How do you hold on to a surface where oily and charged side chains sit side by side? A binder has to cover the nonpolar patches without stripping the charges of water and offering nothing in return. That is the problem posed by this site on a DUF3240 family protein from Pseudomonas, made of helical stretches and the loop between them.

The target sequence: MPNLRITLLLPLSLEEKVSDYFLCDPSIGVFTSRVVSVHGLSNSMLNSAEQVMGSAKETEIVVVVDEERFELWISEFERLFTSSGIRYWSTPIYRSGVLV

The starting design, a helical minibinder of 85 residues: MKISDEEKDEIFEKMTENRRLLKILNMVMKANNMKADFNEVYLFMYMVLEELNDESEKISDEEMVKRLEEIFKKFLKFIEEEKKQ

Predicted structure:
């Protein structure tokens, strides 16, 4: 079964809750998070300081999930985080492993 | 046993209020190779919250792991008995 790399961009205020959601699923292994600058957002999505800077800080989360598992949790994820502004996309992974 | 979406949301909210417990729970689930049937995961989390949530601040991480392993064994017995019926 192919693995997918799922990338999420989410408001800083949601980082803990999304990370906690992933921790509730034991089939999700290592995931990474970092703060990134997001450009191209409409002014209606930016506060006053962000409008001056022309960008917003958000959390990027990257997780590897097999395709079957992704289909199961994505519907639950969308229900829990409806109208949150979270963006996500997936890319296939041809090979992955752990060097021991 | 089937857990409604509303019950799942309540369990999730309670678990996120105790991140230390959640992190140790994640370690225990992975150490035991728990397969992710979402209904079963939420049932296990419910059992953990009922037995440990109030006590978690008073016990060490090592004792918490031990208690979680004990609850996991009870959970497995419960699930096994449910499948036989």
């Amino acid at each position: 079964m192919p693995n997918l790399r799922i990338t999420l961009l989410l408001p800083l205020s949601l980082e803990e809750k999304v990370s906690d959601y992933f921790l509730c699923d034991p089939s999700i292994g290592v995931f990474t998070s970092r703060v990134v600058s997001v450009h191209g957002l409409s002014n209606s999505m930016l506060n006053s300081a962000e409008q001056v800077m022309g960008s917003a800080k958000e959390t990027e989360i990257v997780v590897v999930v097999d395709e079957e598992r992704f289909e199961l949790w994505i519907s639950e994820f969308e229900r829990l985080f409806t109208s949150s502004g979270i963006r996500y996309w997936s890319t296939p992974i041809y090979r992955s492993g752990v060097l021991v | 046993m089937k857990i409604s979406d509303e019950e799942k949301d309540e369990i999730f909210e309670k678990m996120t209020e105790n991140r230390r417990l959640l992190k140790i729970l994640n370690m225990v689930m992975k150490a035991n190779n728990m397969k992710a049937d979402f209904n079963e995961v939420y049932l296990f989390m419910y059992m953990v919250l009922e037995e440990l949530n109030d006590e978690s601040e008073k016990i060490s991480d090592e004792e918490m792991v031990k208690r979680l392993e004990e609850i996991f064994k009870k959970f497995l017995k419960f699930i096994e008995e449910e499948k036989k019926q």

All structures here are computed, and every effect on binding is judged from those models rather than measured. Each mutant is built on the best design so far, the reference, and compared with it. Mutations are always in the binder.

We begin with p.Val65Ile, in the binder's fourth helix, where valine makes no lasting contact with the target. For this mutant, the predicted strength of binding stays about the same. Isoleucine doesn't engage the target either, although binder Met34 now rests against target Pro26. An extra carbon away from the interface seems to matter little, and valine stays.

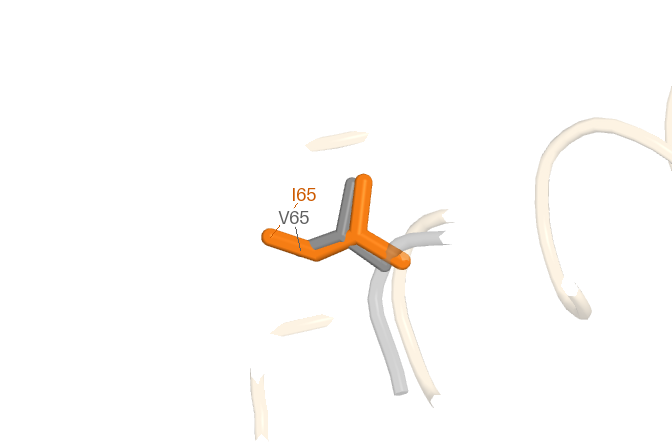
The p.Val65Ile site, with the old side chain in gray and the new in orange; target residues, blue in these close-ups, are too distant to appear. In every panel, a dashed line is a polar contact in that particular model; some don't hold up in repeat predictions, and the text doesn't count them.

In the third helix, p.Val41Thr changes a residue that leans on target Pro26. Given this mutation, the model expects improved binding. Threonine only grazes target Cys24 and Pro26, so the contacts don't explain the gain, though a hydroxyl on a valine-sized frame may suit the exposed backbone of the target's loop. This mutant becomes the reference.

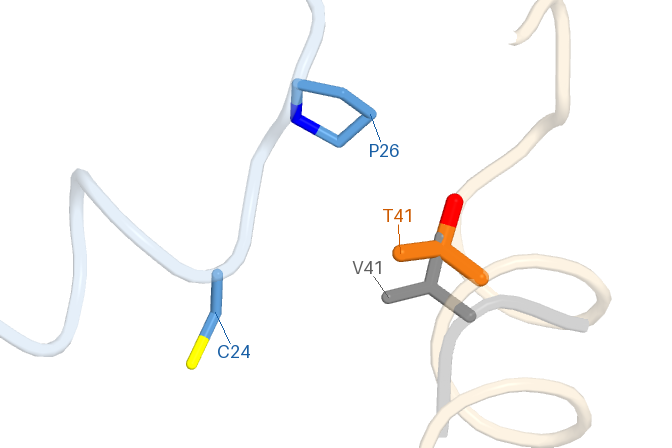
The p.Val41Thr mutation beside target Cys24 and Pro26.

Next is p.Arg19Tyr, in the second helix. The arginine lies against target Glu16 and Asp20 and forms salt bridges with both. Predicted binding trails far behind that of the reference. Tyrosine settles against target Leu23 instead, and a neutral ring probably cannot make up for leaving those carboxylates without their positive partner.

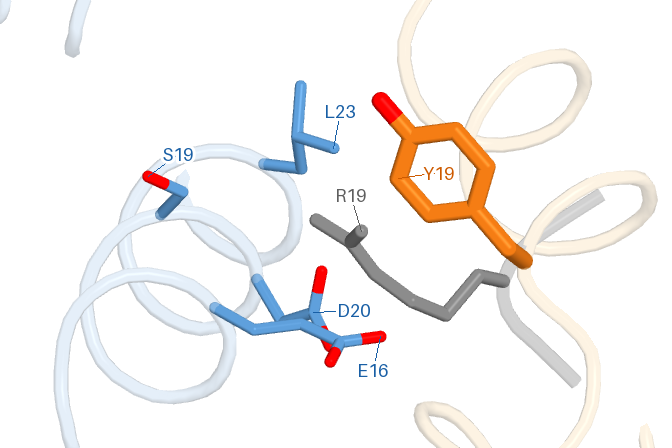
The p.Arg19Tyr mutation with target Glu16, Ser19, Asp20 and Leu23.

With p.Arg19Ala, the same salt-bridging arginine is cut back to a methyl group. The modelled strength of binding shrinks, though less drastically than with tyrosine. Alanine has no stable contact with the target. Both results suggest that the charge matters, and that a bulky substitute adds a cost of its own. Arginine stays.

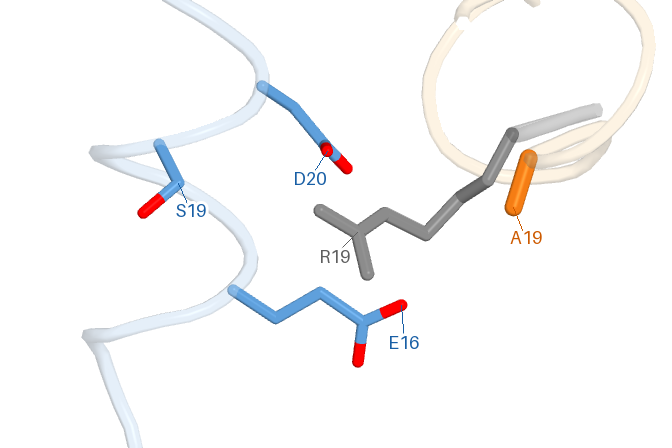
The p.Arg19Ala mutation with target Glu16, Ser19 and Asp20.

Back in the third helix, p.Met45Gln replaces a methionine that rests on target Cys24. Here the model expects stronger binding. Glutamine keeps that contact and adds a hydrogen bond to the cysteine's backbone. Binder Met15 and Met29 also reach Cys24, while some contacts fall away, including the salt bridge from binder Lys8 to target Glu76. The likely advantage is a side chain of similar reach whose tip can satisfy a polar backbone group. The mutation joins p.Val41Thr in the reference.

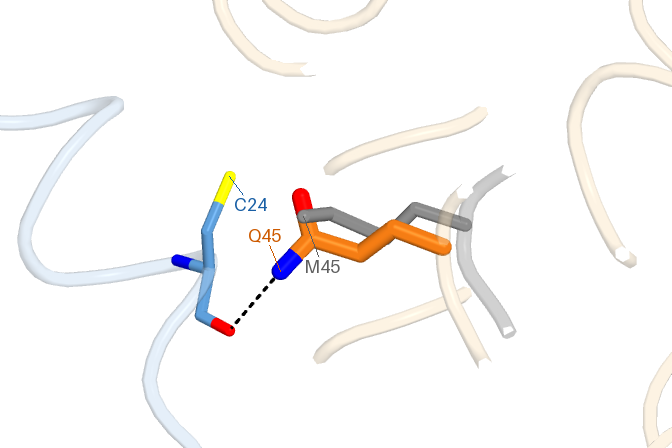
The p.Met45Gln mutation next to target Cys24.

The mutation p.Phe12Trp enlarges a ring on the first helix that nestles among target Lys17, Asp20, Tyr21 and Leu80. Computed binding falls far short of the reference, and the model finds no convincing placement for the binder. There are thus no new contacts to read, but the indole may simply be too large for this space. Phenylalanine is kept.

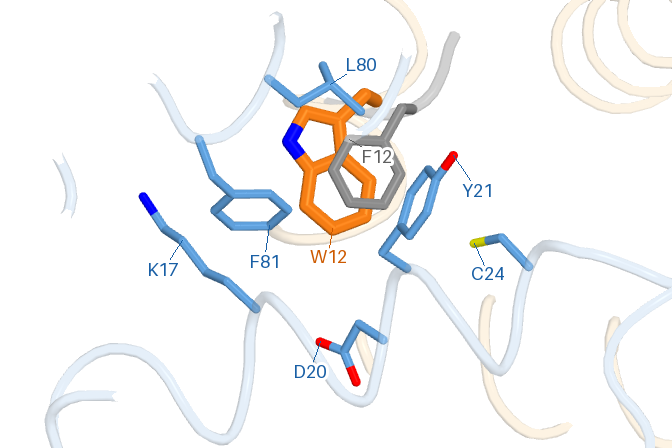
The p.Phe12Trp mutation among target Lys17, Asp20, Tyr21, Cys24, Leu80 and Phe81.

In the second helix, p.Leu22Thr alters a leucine that sits against target Asp20, Leu23 and Cys24. For this mutant, predicted binding weakens sharply. Threonine still touches Asp20 and Cys24 but loses Leu23, and contacts shift along the binder's first helix too. A short, polar side chain is probably a poor match for this partly oily patch.

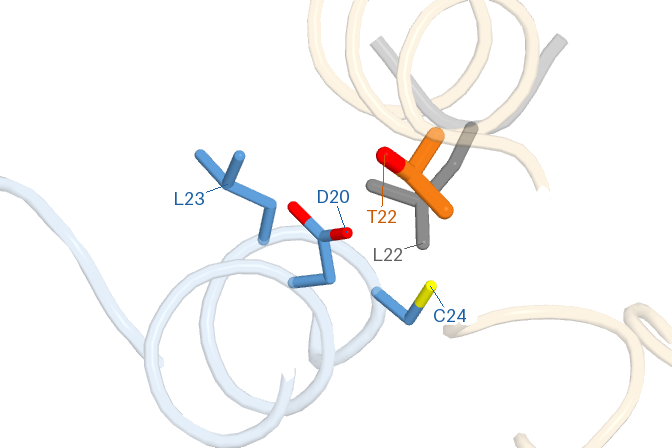
The p.Leu22Thr mutation facing target Asp20, Leu23 and Cys24.

With p.Leu22Arg, the leucine on that same patch gives way to a long, positively charged side chain. The model expects greatly diminished binding and cannot dock the mutant reliably. Although target Asp20 is close, the position may be too enclosed to accept a guanidinium group. Leucine remains.

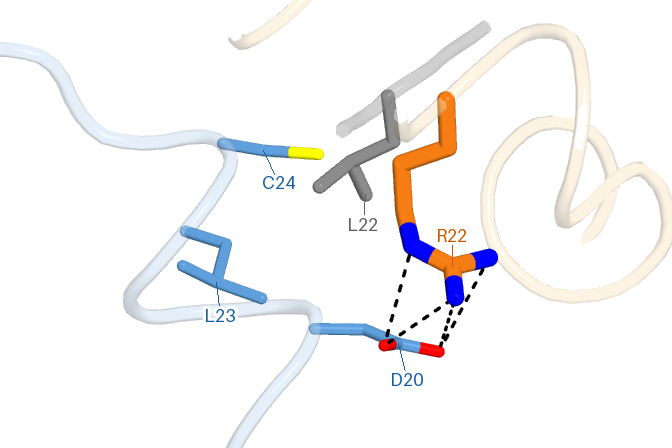
The p.Leu22Arg mutation facing target Asp20, Leu23 and Cys24.

The mutation p.Tyr42Phe removes a single hydroxyl from the third helix. In the reference, this tyrosine lies against target Glu76 and hydrogen-bonds to it. Predicted binding lands far below that of the reference. Phenylalanine holds no lasting contact with the target, and binder Phe38 also loses touch with Glu76. The hydroxyl appears to be what lets a ring sit usefully beside this carboxylate, so tyrosine stays.

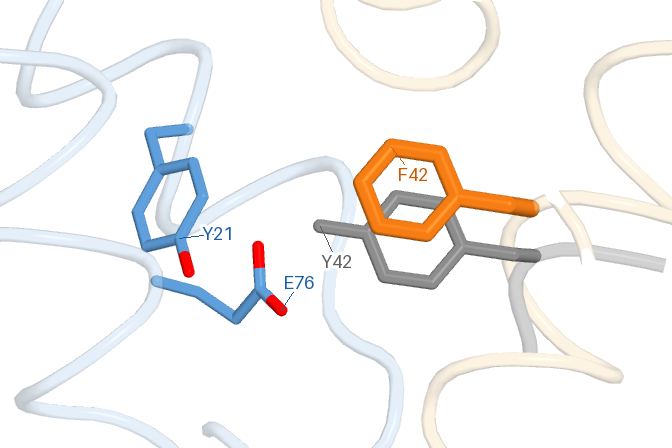
The p.Tyr42Phe mutation with target Tyr21 and Glu76.

One mutant combines p.Asp9Glu, p.Met15Phe and p.Gln45Val. Binder Asp9 forms a salt bridge with target Arg79 and touches Leu80, while Met15 and Gln45 both meet target Cys24, the glutamine through its backbone hydrogen bond. The computed strength of binding drops steeply, and no trustworthy complex emerges. Valine cannot make that hydrogen bond and phenylalanine may crowd the cysteine, but the effects cannot be separated. None of the three is kept.

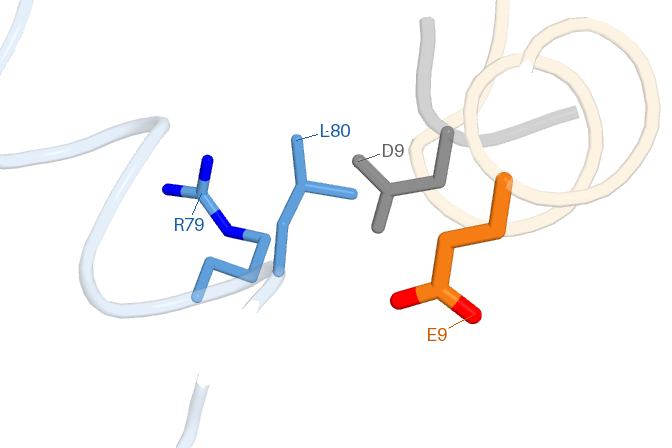
The p.Asp9Glu mutation near target Arg79 and Leu80.

Another brings together p.Asn26Glu, p.Ala36Leu and p.Tyr42Phe. Binder Asn26 hydrogen-bonds to the backbone of target Leu23, the backbone of Ala36, in a loop, bonds to target Arg69, and Tyr42 pairs with target Glu76. Given these changes, the model expects much poorer binding and leaves the binder's position uncertain. Since p.Tyr42Phe was very costly alone, we learn little about its companions. The reference is unchanged.

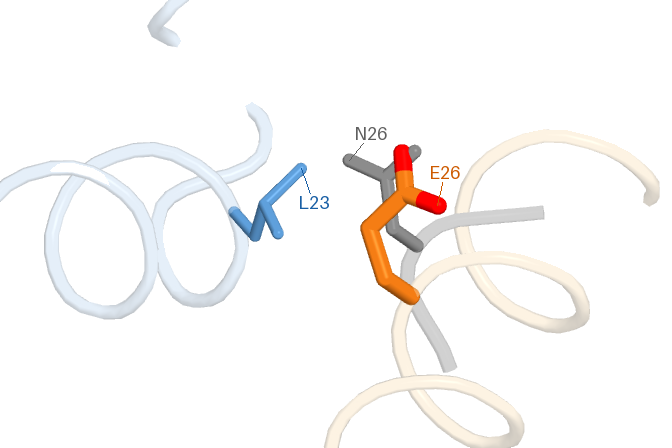
The p.Asn26Glu mutation next to target Leu23.

Along the first helix come p.Lys8Arg, p.Asp9Gln and p.Thr16His together. Binder Lys8 only brushes target Glu76, Asp9 meets target Arg79 and Leu80, and Thr16 rests on target Asp20. Predicted binding surpasses that of the reference. Arg8 forms a salt bridge with Glu76, though it also approaches the like-charged Arg79. Gln9 gives up the salt bridge to Arg79 but keeps Leu80. His16 lies against target Glu16 and Lys17 and hydrogen-bonds to Asp20. The new polar pairings plausibly outweigh the lost one, but no single mutation can claim the credit. All three enter the reference.

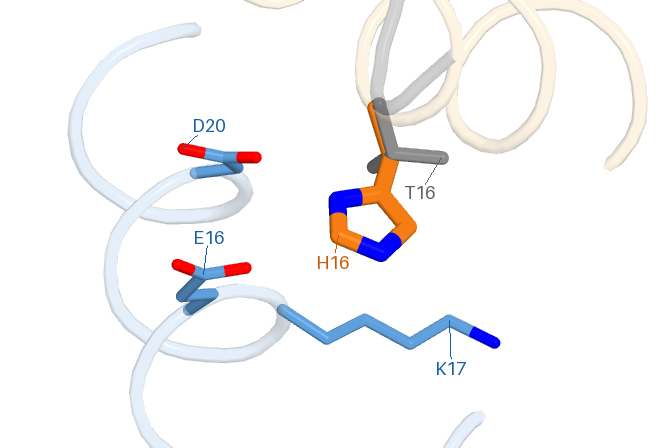
The p.Thr16His mutation with target Glu16, Lys17 and Asp20.

Next we have p.Phe12Trp, p.Arg19Ile and p.Asn26Phe. Binder Phe12 now touches target Phe81 as well as its earlier neighbors, Arg19 bridges target Glu16 and Asp20, and Asn26 bonds to the backbone of target Leu23. For this mutant, modelled binding weakens greatly, with no dependable arrangement of the two proteins. That fits the earlier losses from tryptophan at position 12 and from replacing Arg19, leaving the effect of p.Asn26Phe unknown. The set is dropped.

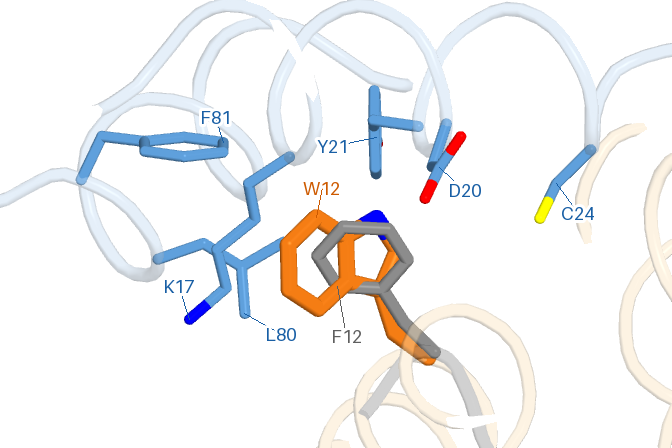
The p.Phe12Trp mutation, laid onto the earlier design's pose, among target Lys17, Asp20, Tyr21, Cys24, Leu80 and Phe81.

The combination of p.Met15Arg, p.Arg19Tyr and p.Asp37Asn changes a methionine on target Cys24, the arginine paired with target Glu16 and Asp20, and a loop aspartate that skims target Arg69. The model expects severely diminished binding and cannot settle on a complex. Tyrosine at position 19 could account for this by itself, and an arginine at position 15 evidently doesn't rescue it. The reference stands.

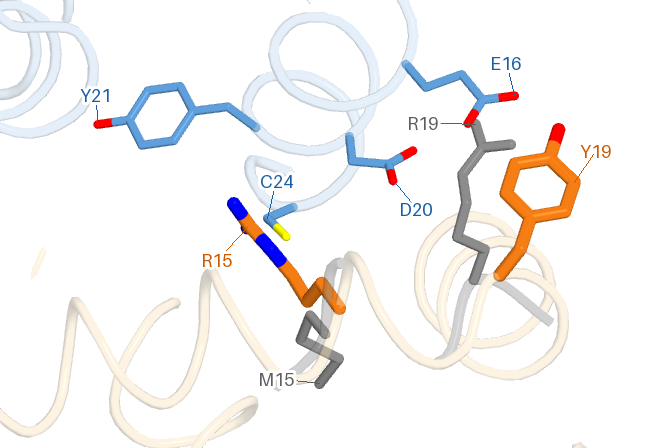
The p.Arg19Tyr and p.Met15Arg mutations, laid onto the earlier design's pose, with target Glu16, Asp20, Tyr21 and Cys24.

With p.Phe12Leu, an aliphatic side chain replaces the ring seated among target Lys17, Asp20, Tyr21, Leu80 and Phe81. Computed binding lags far behind the reference. Leucine reaches Tyr21, Leu80 and Cys24 but loses the rest. The salt bridge from binder Glu13 to target Lys17 also goes, as do hydrogen bonds from binder Ala36 and Thr41 to target Arg69. Being hydrophobic seems insufficient here without the ring's size and flat shape, and phenylalanine stays.

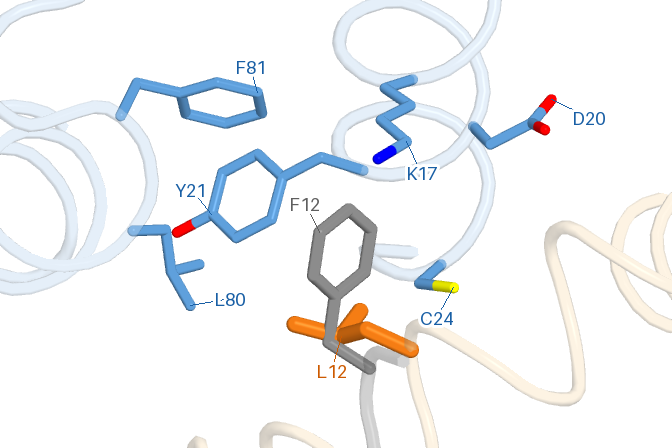
The p.Phe12Leu mutation among target Lys17, Asp20, Tyr21, Cys24, Leu80 and Phe81.

The mutation p.Leu22Gly strips away the side chain that covers target Asp20, Leu23 and Cys24. The predicted strength of binding declines. Glycine scarcely reaches Cys24, while binder Leu25 now touches that cysteine and Asn26 rests on target Leu23. Such compensation may explain why the loss is milder than with threonine or arginine, although those were compared with an earlier reference. Leucine is retained.

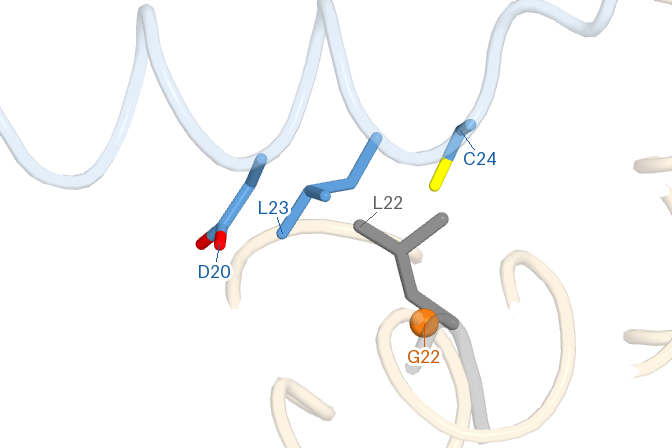
The p.Leu22Gly mutation facing target Asp20, Leu23 and Cys24.

With p.Phe12Ser, a small polar side chain takes the place of the ring between target Lys17, Asp20, Tyr21, Leu80 and Phe81. The model expects far weaker binding. Serine makes only a glancing contact with Leu80, and the binder's Glu13 again loses its salt bridge to target Lys17. The space is probably left mostly empty, loosening the neighboring contacts, so this mutation is dropped.

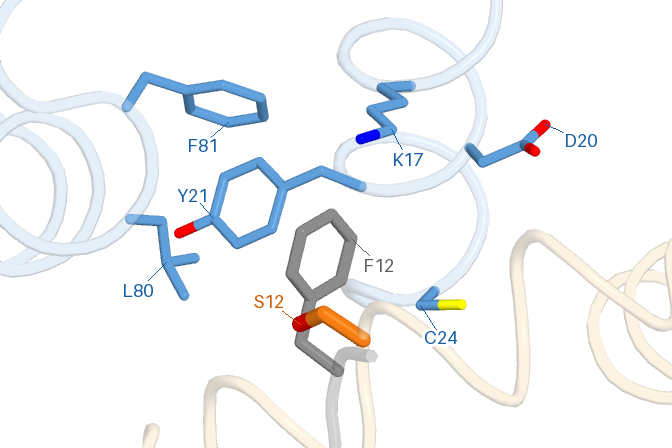
The p.Phe12Ser mutation among target Lys17, Asp20, Tyr21, Cys24, Leu80 and Phe81.

The best design overall carries p.Lys8Arg, p.Asp9Gln, p.Thr16His, p.Val41Thr and p.Met45Gln. It is predicted to bind far better than the starting design, with a confidently modelled interface.

Its sequence: MKISDEERQEIFEKMHENRRLLKILNMVMKANNMKADFNETYLFQYMVLEELNDESEKISDEEMVKRLEEIFKKFLKFIEEEKKQ

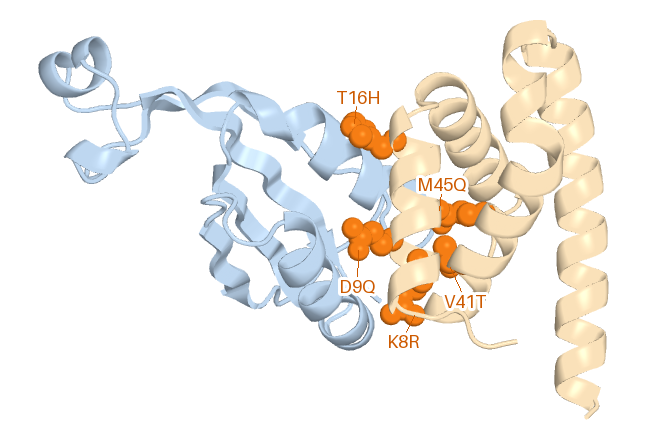
The final complex, with the target in pale blue, the binder in pale orange and the side chains that differ from the start as orange spheres.

So what does this target want? The predictions favor closely fitted nonpolar side chains surrounded by specific polar partners. At binder position 12 they favor phenylalanine against target Tyr21, Leu80 and Phe81, over larger and smaller alternatives alike. At 22 they favor leucine on target Leu23 and Cys24. The target's acids are best met by Arg19, for Glu16 and Asp20, and by the hydroxyl of Tyr42, for Glu76.

Near target Cys24 and Pro26, the models prefer polar residues: glutamine at 45, which bonds to the backbone, and threonine at 41, which in the final design also hydrogen-bonds to target Arg69. Binder Arg8, Gln9 and His16 are favored as a set. Binder Asn26 and Lys30 bond to the target's backbone and Phe38 covers target Leu72 and Trp73, but none was tested alone. The changes to avoid, by these predictions, are resizing the ring at 12, shrinking or charging the side chain at 22, and taking away the charge at 19 or the hydroxyl at 42.